A tryptophan on a helix, with a lysine close by, gives this target site its character: a broad aromatic face beside a positive charge. The target is the cation transport regulator ChaB, and the binder is a minibinder of 67 residues. Nothing here was tested at the bench; the structures and every effect on binding are a model's predictions.

Target sequence: MPYKKTDDLPSAVKDNLPDHAQEIYMAAFNNAWEEYRNPEKRRDDASHEETAHRVAWAAVKNKYEKDEETGNWKKKSE
Starting binder sequence: SPGDRLLSPAERVVLRRRLEALADEYGRAHGPRLRRRLLRMAPVFVEEGTADALEDFQFVANVLASQ

Predicted structure:
Amino acid sequence: MPYKKTDDLPSAVKDNLPDHAQEIYMAAFNNAWEEYRNPEKRRDDASHEETAHRVAWAAVKNKYEKDEETGNWKKKSE
Amino acid sequence: SPGDRLLSPAERVVLRRRLEALADEYGRAHGPRLRRRLLRMAPVFVEEGTADALEDFQFVANVLASQ
């Protein structure tokens, strides 16, 4: 089910990602949710929701990396 | 970069076993439905086989548990 604002995201996302990363997560989740509504487009047997979370997390990691010293997520260097 | 490396077949066997153990752990903490969902997810992460797969799987598991 798509999210309307970042405050609606699961607490594991809100509590662990900075605000901009949450925006990326929400946008990617909502887009993947619409794309994978059709089972023929899903990669494997994973459900519609699980697929969208996996895709959203991958989108965040394109821009963010874990700071191994602090455990926080920071924007990747360009 | 370290994140781009793909796991060997032997490493993927180990990964699968670790993901199944994680699913069991989450099932004990959050109930059998979450365990079933995580077991269904695990093959996808093993097939991708990135060095980050275990950490990524755990992140998604925490998201599902937090809903």

The tryptophan is the target's Trp57 and the lysine is Lys61. Around them lie acids (Asp44, Asp45, Glu49, Glu50), bases (Arg43, Arg54), His53, and a small nonpolar patch that includes Pro10 and Val13. The binder meets them with its helices 2 and 3. On helix 3, Asp56 hydrogen-bonds to Trp57 and forms a salt bridge with Lys61, while Phe59, Val60 and Val63 supply nonpolar contact. On helix 2, Arg37, Arg40 and Glu48 pair with charges of opposite sign.

Each candidate below alters the best design so far, and replaces it only if predicted to do better.

Problem: On helix 3, phenylalanine 59 to isoleucine, valine 60 to methionine and leucine 64 to tyrosine are made together. Does the nonpolar face survive?

Solution: The candidate is predicted to destabilize the complex severely, and is dropped. Phe59 sat against the target's Val13 and Trp57, and Val60 against His53; now the model finds no placement it trusts. Losing the aromatic ring beside Trp57 may contribute, but the three substitutions cannot be separated.

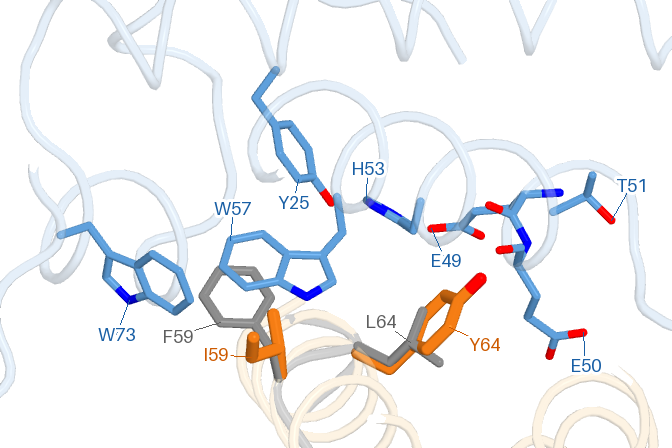
Phenylalanine 59 to isoleucine and leucine 64 to tyrosine, laid onto the earlier design's pose, with old side chains gray, new ones orange and target residues, including Trp57, His53 and Glu50, blue. Dashes in these pictures mark polar contacts in a single prediction; only those that persist from model to model count as bonds in the text.

Problem: Glutamate 48 to histidine and aspartate 56 to threonine remove an acid from each helix. What follows?

Solution: Predicted binding is far weaker, so the best design so far stands. Glu48 had paired with the target's Arg43 and Arg54, and Asp56 with Lys61 while also holding Trp57. No reliable pose remains. Threonine carries no charge to answer Lys61, a likely part of the loss.

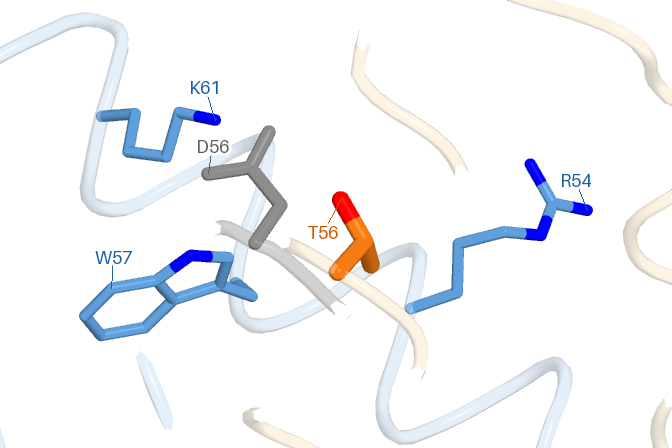
Aspartate 56 to threonine, near the target's Arg54, Trp57 and Lys61.

Problem: Two neighbors on helix 2 change: valine 44 to methionine and phenylalanine 45 to tyrosine. Both face the target's Arg54. Is this pair an advantage?

Solution: It is predicted to improve binding, and becomes the best design so far. Met44 and Tyr45 both still lie against Arg54, though Met44 gives up Asp44 and Arg40 no longer rests on Asp45. Tyrosine keeps the aromatic ring and adds a polar group, which may suit a charged neighborhood; the contacts alone do not explain the gain.

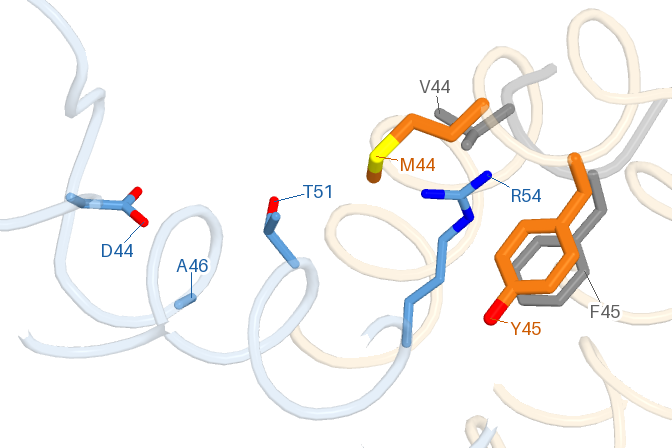
Valine 44 to methionine and phenylalanine 45 to tyrosine, near the target's Asp44, Ala46, Thr51 and Arg54.

Problem: Consider methionine 44 to glutamine, glutamate 48 to alanine and aspartate 56 to phenylalanine. Can an aromatic ring at 56 serve beside Trp57?

Solution: This candidate is expected to be a much weaker binder, and is not kept. The salt bridges from Glu48 to the target's Arg54 and from Asp56 to Lys61 have no replacement, and the model gives no dependable pose. Two lost negative charges are a plausible reason.

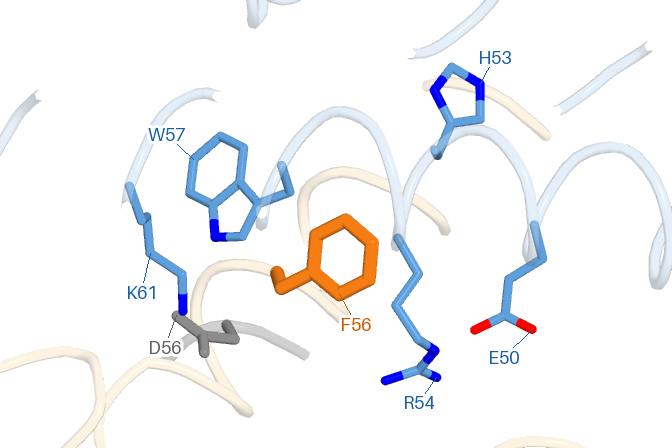
Aspartate 56 to phenylalanine, near the target's Trp57, Lys61, His53, Arg54 and Glu50.

Problem: Glutamate 48 to proline, aspartate 56 to methionine and leucine 64 to isoleucine come next. How does the complex respond?

Solution: The set is predicted to be highly damaging. Again the acids facing the target's Arg54 and Lys61 are gone, and again the pose is unreliable. Proline also tends to disrupt a helix, so position 48 may suffer twice. Leu64 made only slight contact to begin with.

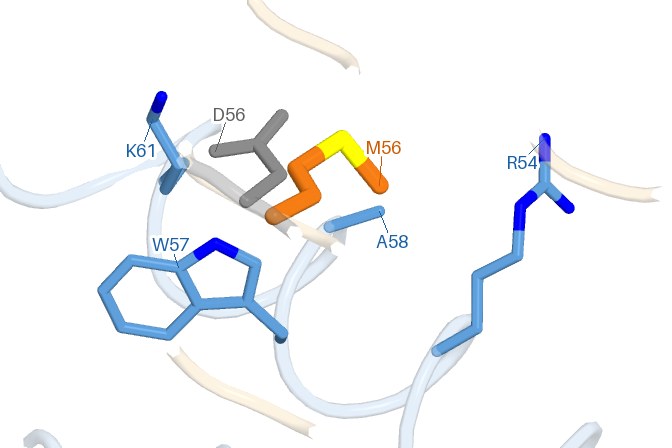
Aspartate 56 to methionine, near the target's Arg54, Trp57, Ala58 and Lys61.

Problem: Arginine 40 to glutamate reverses a charge on helix 2, and tyrosine 45 to glycine removes a side chain. What does the interface lose?

Solution: Predicted binding is much weaker, and the earlier design is retained. Arg40 had a salt bridge with the target's Asp44; Glu40 has little more than a brush with Ala46. Gly45 hardly meets Arg54. A negative charge in this acidic stretch is probably unwelcome, though the glycine may matter as much.

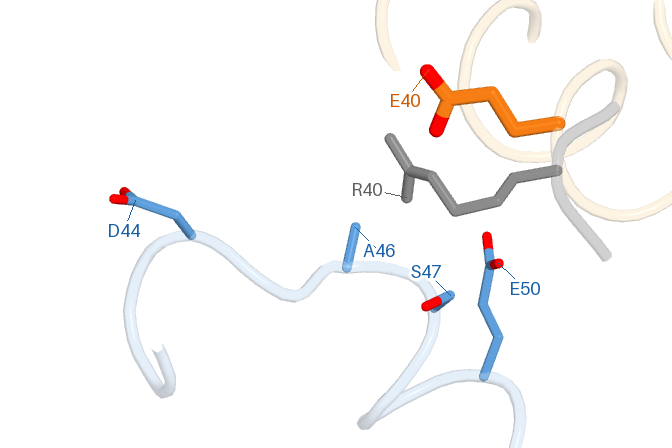
Arginine 40 to glutamate, near the target's Asp44, Ala46, Ser47 and Glu50.

Problem: Arginine 40 to lysine keeps the charge, glutamate 48 to methionine removes one, and leucine 64 to lysine adds one near the target's Glu49 and Glu50. Does the exchange pay?

Solution: No: the candidate is predicted to impair binding badly. Lys64 does form salt bridges with Glu49 and Glu50. But Lys40 loses Asp44, and Met48 touches Arg54 without pairing with its charge. The new bridges apparently do not repay those losses.

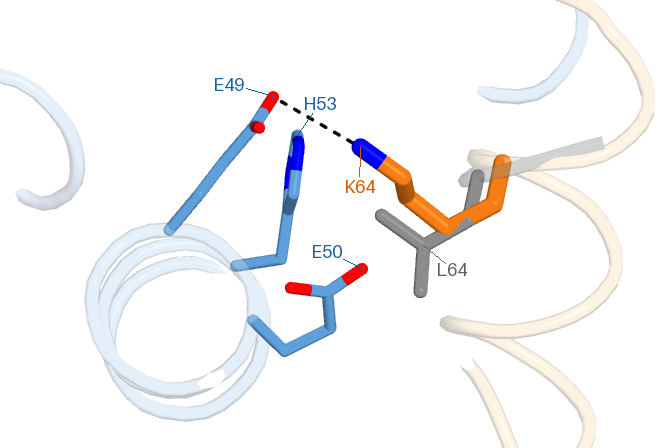
Leucine 64 to lysine, near the target's Glu49, Glu50 and His53.

Problem: Phenylalanine 59 to methionine and valine 60 to tryptophan shift bulk from one helix 3 position to the next. Is more surface better?

Solution: It is predicted to be damaging, though less drastically than many candidates here. Met59 reaches the target's Val13 and Trp57, and Trp60 covers Glu49, Glu50 and His53. Yet the pose shifts, Arg37 loses its salt bridge with Glu50, and Val63 loses Val13 and His53. The large tryptophan may force that shift.

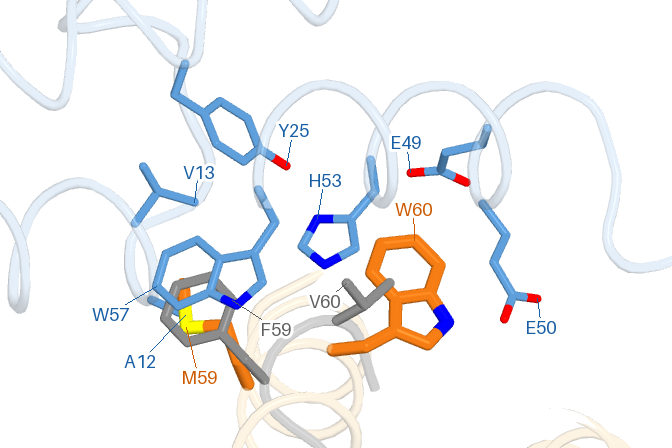
Phenylalanine 59 to methionine and valine 60 to tryptophan, near the target's Trp57, His53, Val13 and Glu50.

Problem: Methionine 41 to phenylalanine sits on helix 2; glutamine 67 to histidine sits at the binder's last residue. Are these gentle swaps?

Solution: Not by this prediction: the candidate is expected to be a far weaker binder. Phe41 still lies on the target's Glu50. His67 keeps Pro10 and a hydrogen bond to Glu49 but loses those to Tyr3 and His53, while Ser66 lets go of Ala12. The thinning at this end may explain the result, though Phe59 gains Val13 and Tyr25.

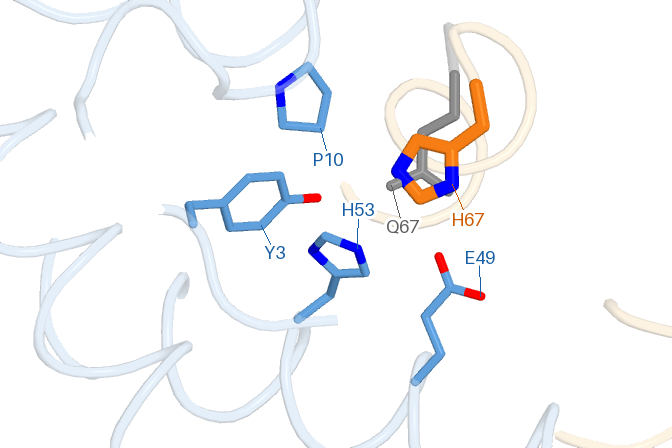
Glutamine 67 to histidine, near the target's Tyr3, Pro10, Glu49 and His53.

Problem: Arginine 37 to glutamine, arginine 40 to leucine and leucine 64 to valine strip two positive charges from helix 2. Can polarity and grease stand in?

Solution: Predicted binding falls sharply. Gln37 keeps a hydrogen bond to the target's Glu50, but the salt bridges with Glu49 and Glu50 are gone. Leu40 only grazes the region where Arg40 paired with Asp44. Neutral side chains probably answer these acids poorly.

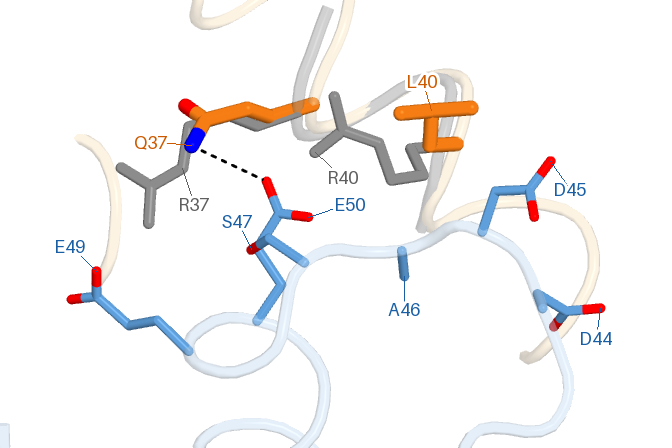
Arginine 37 to glutamine and arginine 40 to leucine, near the target's Asp44, Asp45, Glu49 and Glu50.

Problem: Arginine 33 to glutamate, methionine 44 to valine and glutamate 48 to aspartate all fall on helix 2, and position 44 returns to its starting residue. Where does this lead?

Solution: It is predicted to stabilize the complex, and becomes the best design so far. Val44 touches the target's Asp44 as well as Arg54. Asp48 pairs with Arg43 instead of Arg54, Glu47 joins it there, and Arg40 rests on Asp45 again. Better-matched charge around Arg43 may help; residue 33 has no steady contact, and no single substitution can claim the gain.

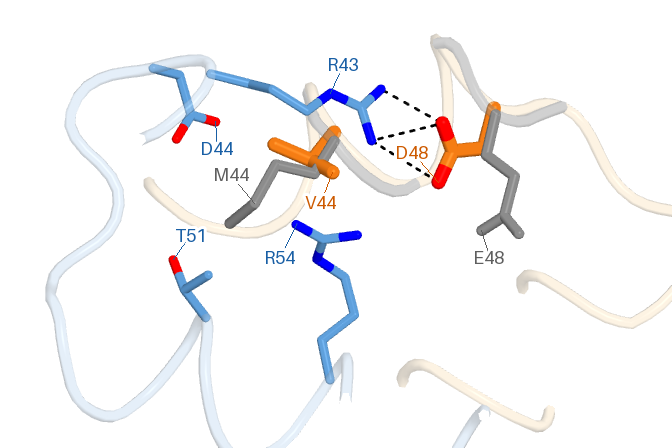
Methionine 44 to valine and glutamate 48 to aspartate, near the target's Arg43, Asp44, Thr51 and Arg54.

Problem: Valine 44 to arginine, tyrosine 45 to glutamine and valine 60 to serine make the interface more polar. Is that tolerated?

Solution: It is predicted to be severely damaging. Arg44 pairs with the target's Asp44 but brings its positive charge near Arg43. Gln45 scarcely meets Arg54, and Ser60 loses His53. The lost nonpolar and aromatic contact likely outweighs the new salt bridge.

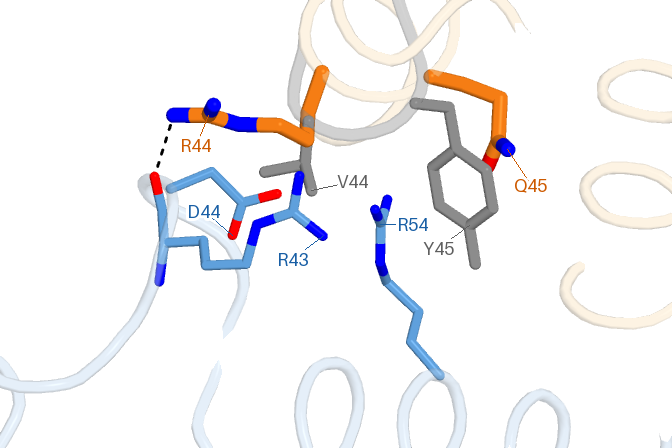
Valine 44 to arginine and tyrosine 45 to glutamine, near the target's Arg43, Asp44 and Arg54.

Problem: Glutamate 47 to lysine, valine 60 to leucine and leucine 64 to isoleucine are tried together. One reverses a charge; two stay nonpolar. Which way does the balance tip?

Solution: Hardly either way: the set is predicted to be tolerated, with binding about the same, so the best design so far is unchanged. Lys47 loses the salt bridge with the target's Arg43, and Leu60 trades His53 for Glu50. Asp48 still holds Arg43, which may cushion the loss.

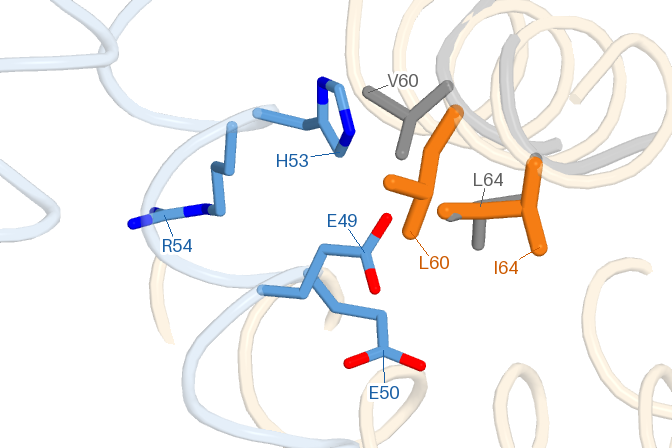
Valine 60 to leucine and leucine 64 to isoleucine, near the target's Glu49, Glu50, His53 and Arg54.

Problem: Arginine 40 to leucine is paired with serine 66 to glutamine, at the far end of helix 3. Does the longer side chain earn its place?

Solution: The pair is predicted to weaken binding greatly. Gln66 keeps the hydrogen bond to Ala12's backbone and adds one to the target's Ser11. Leu40 still touches Asp45 but cannot hydrogen-bond to its backbone as Arg40 did. That loss is a reasonable suspect, though Val63 also leaves Val13.

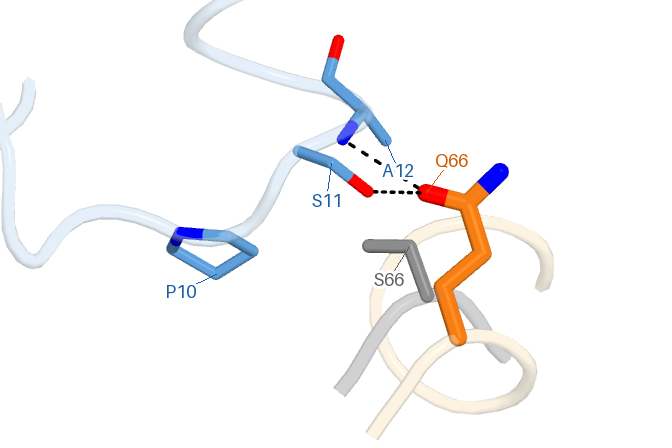
Serine 66 to glutamine, near the target's Pro10, Ser11 and Ala12.

Problem: Valine 44 to glutamate, aspartate 48 to glutamate and valine 60 to serine put longer acids near two target arginines. Is extra negative charge useful?

Solution: The candidate is expected to bind far more weakly. Glu44 and Glu48 both pair with the target's Arg54, leaving Arg43 without its bridge to position 48. Ser60 has no steady contact. The added charge seems not to repay the nonpolar contact given up at 44 and 60.

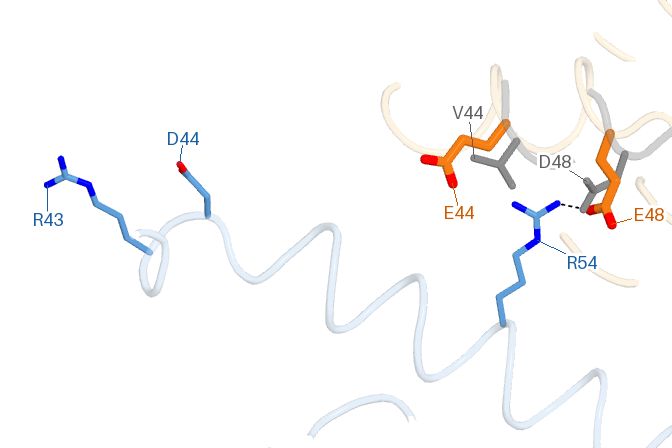
Valine 44 to glutamate and aspartate 48 to glutamate, near the target's Arg43, Asp44 and Arg54.

Problem: Leucine 38, valine 44 and glutamate 47 all become alanine. How much do these side chains matter?

Solution: Little, as a set: predicted binding is essentially unchanged, and the design in hand stays. Ala44 loses the target's Asp44 but keeps Arg54, and Ala47 loses Arg43. Arg40 gains a salt bridge with Glu50, which may offset this. Leu38 had no steady contact.

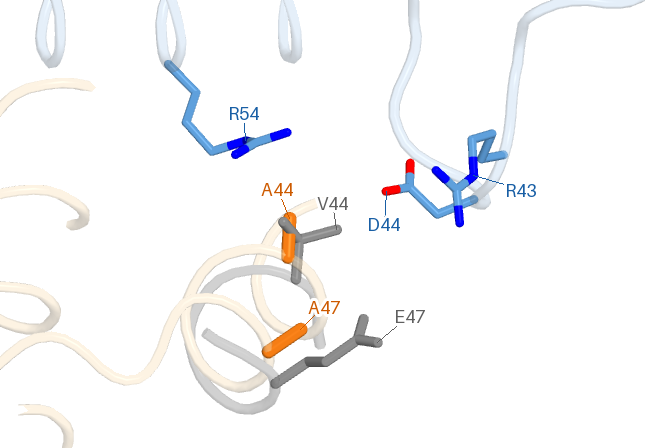
Valine 44 to alanine and glutamate 47 to alanine, near the target's Arg43, Asp44 and Arg54.

Problem: Now valine 44 to methionine accompanies glutamate 47 to alanine. Does the larger side chain change the answer?

Solution: This candidate is predicted to impair binding, and is not adopted. Met44 keeps the target's Arg54 but loses Asp44. Ala47 drops its bridge to Arg43, and this time Asp48 drops its own too. Leaving Arg43's charge unanswered may be the cost.

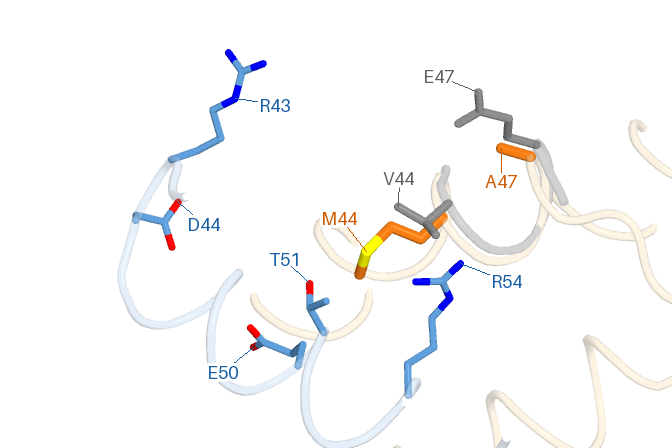
Valine 44 to methionine and glutamate 47 to alanine, near the target's Arg43, Asp44, Glu50 and Arg54.

Problem: Arginine 37 to lysine, methionine 41 to tyrosine and serine 66 to proline touch both helices. Do the contacts hold?

Solution: The set is predicted to destabilize the complex strongly. Lys37 keeps the charge but not the salt bridges with the target's Glu49 and Glu50. Tyr41 gains a hydrogen bond to Ser47, while Pro66, whose side chain cannot hydrogen-bond, loses Ala12. The new contact probably cannot cover both losses.

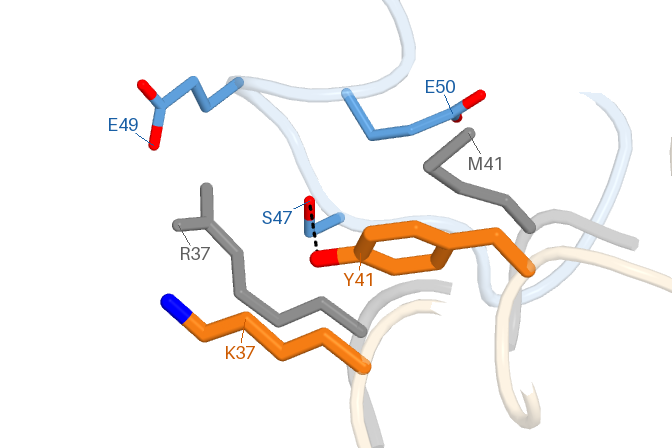
Methionine 41 to tyrosine and arginine 37 to lysine, near the target's Ser47, Glu49 and Glu50.

The overall best is therefore the design with glutamate 33, tyrosine 45 and aspartate 48, and valine 44 as at the start. It is predicted to bind far more strongly than the starting design.

Final binder sequence: SPGDRLLSPAERVVLRRRLEALADEYGRAHGPELRRRLLRMAPVYVEDGTADALEDFQFVANVLASQ

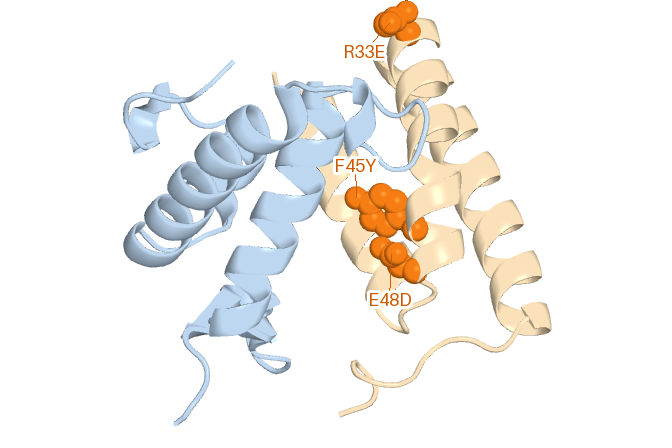
The whole final complex, with the target pale blue, the binder pale orange, and the side chains that differ from the start as orange spheres.

What does this target want from a binder? The predictions favor an acid at 56, where aspartate answers Trp57 and Lys61; threonine, phenylalanine and methionine all appear in failed sets. They favor arginine at 37 and 40, facing the target's acids, since even lysine fares poorly in combination. At 48 they favor a short acid near Arg43, with 47 more forgiving while 48 keeps that contact.

Position 45 suits an aromatic residue against Arg54, tyrosine above all. Position 44 suits a modest nonpolar one: valine serves well, alanine seems tolerated, and methionine depends on its partners. On helix 3, keep phenylalanine at 59 beside Trp57 and a mid-sized nonpolar residue at 60; serine and tryptophan both sit in weaker candidates. Small, polar serine at 66 suits Ala12's backbone.

Avoid stripping or reversing the charges that pair across the interface, and do not count on a new salt bridge to repay lost contacts. Most substitutions were tested in company, so these are leanings, not proofs.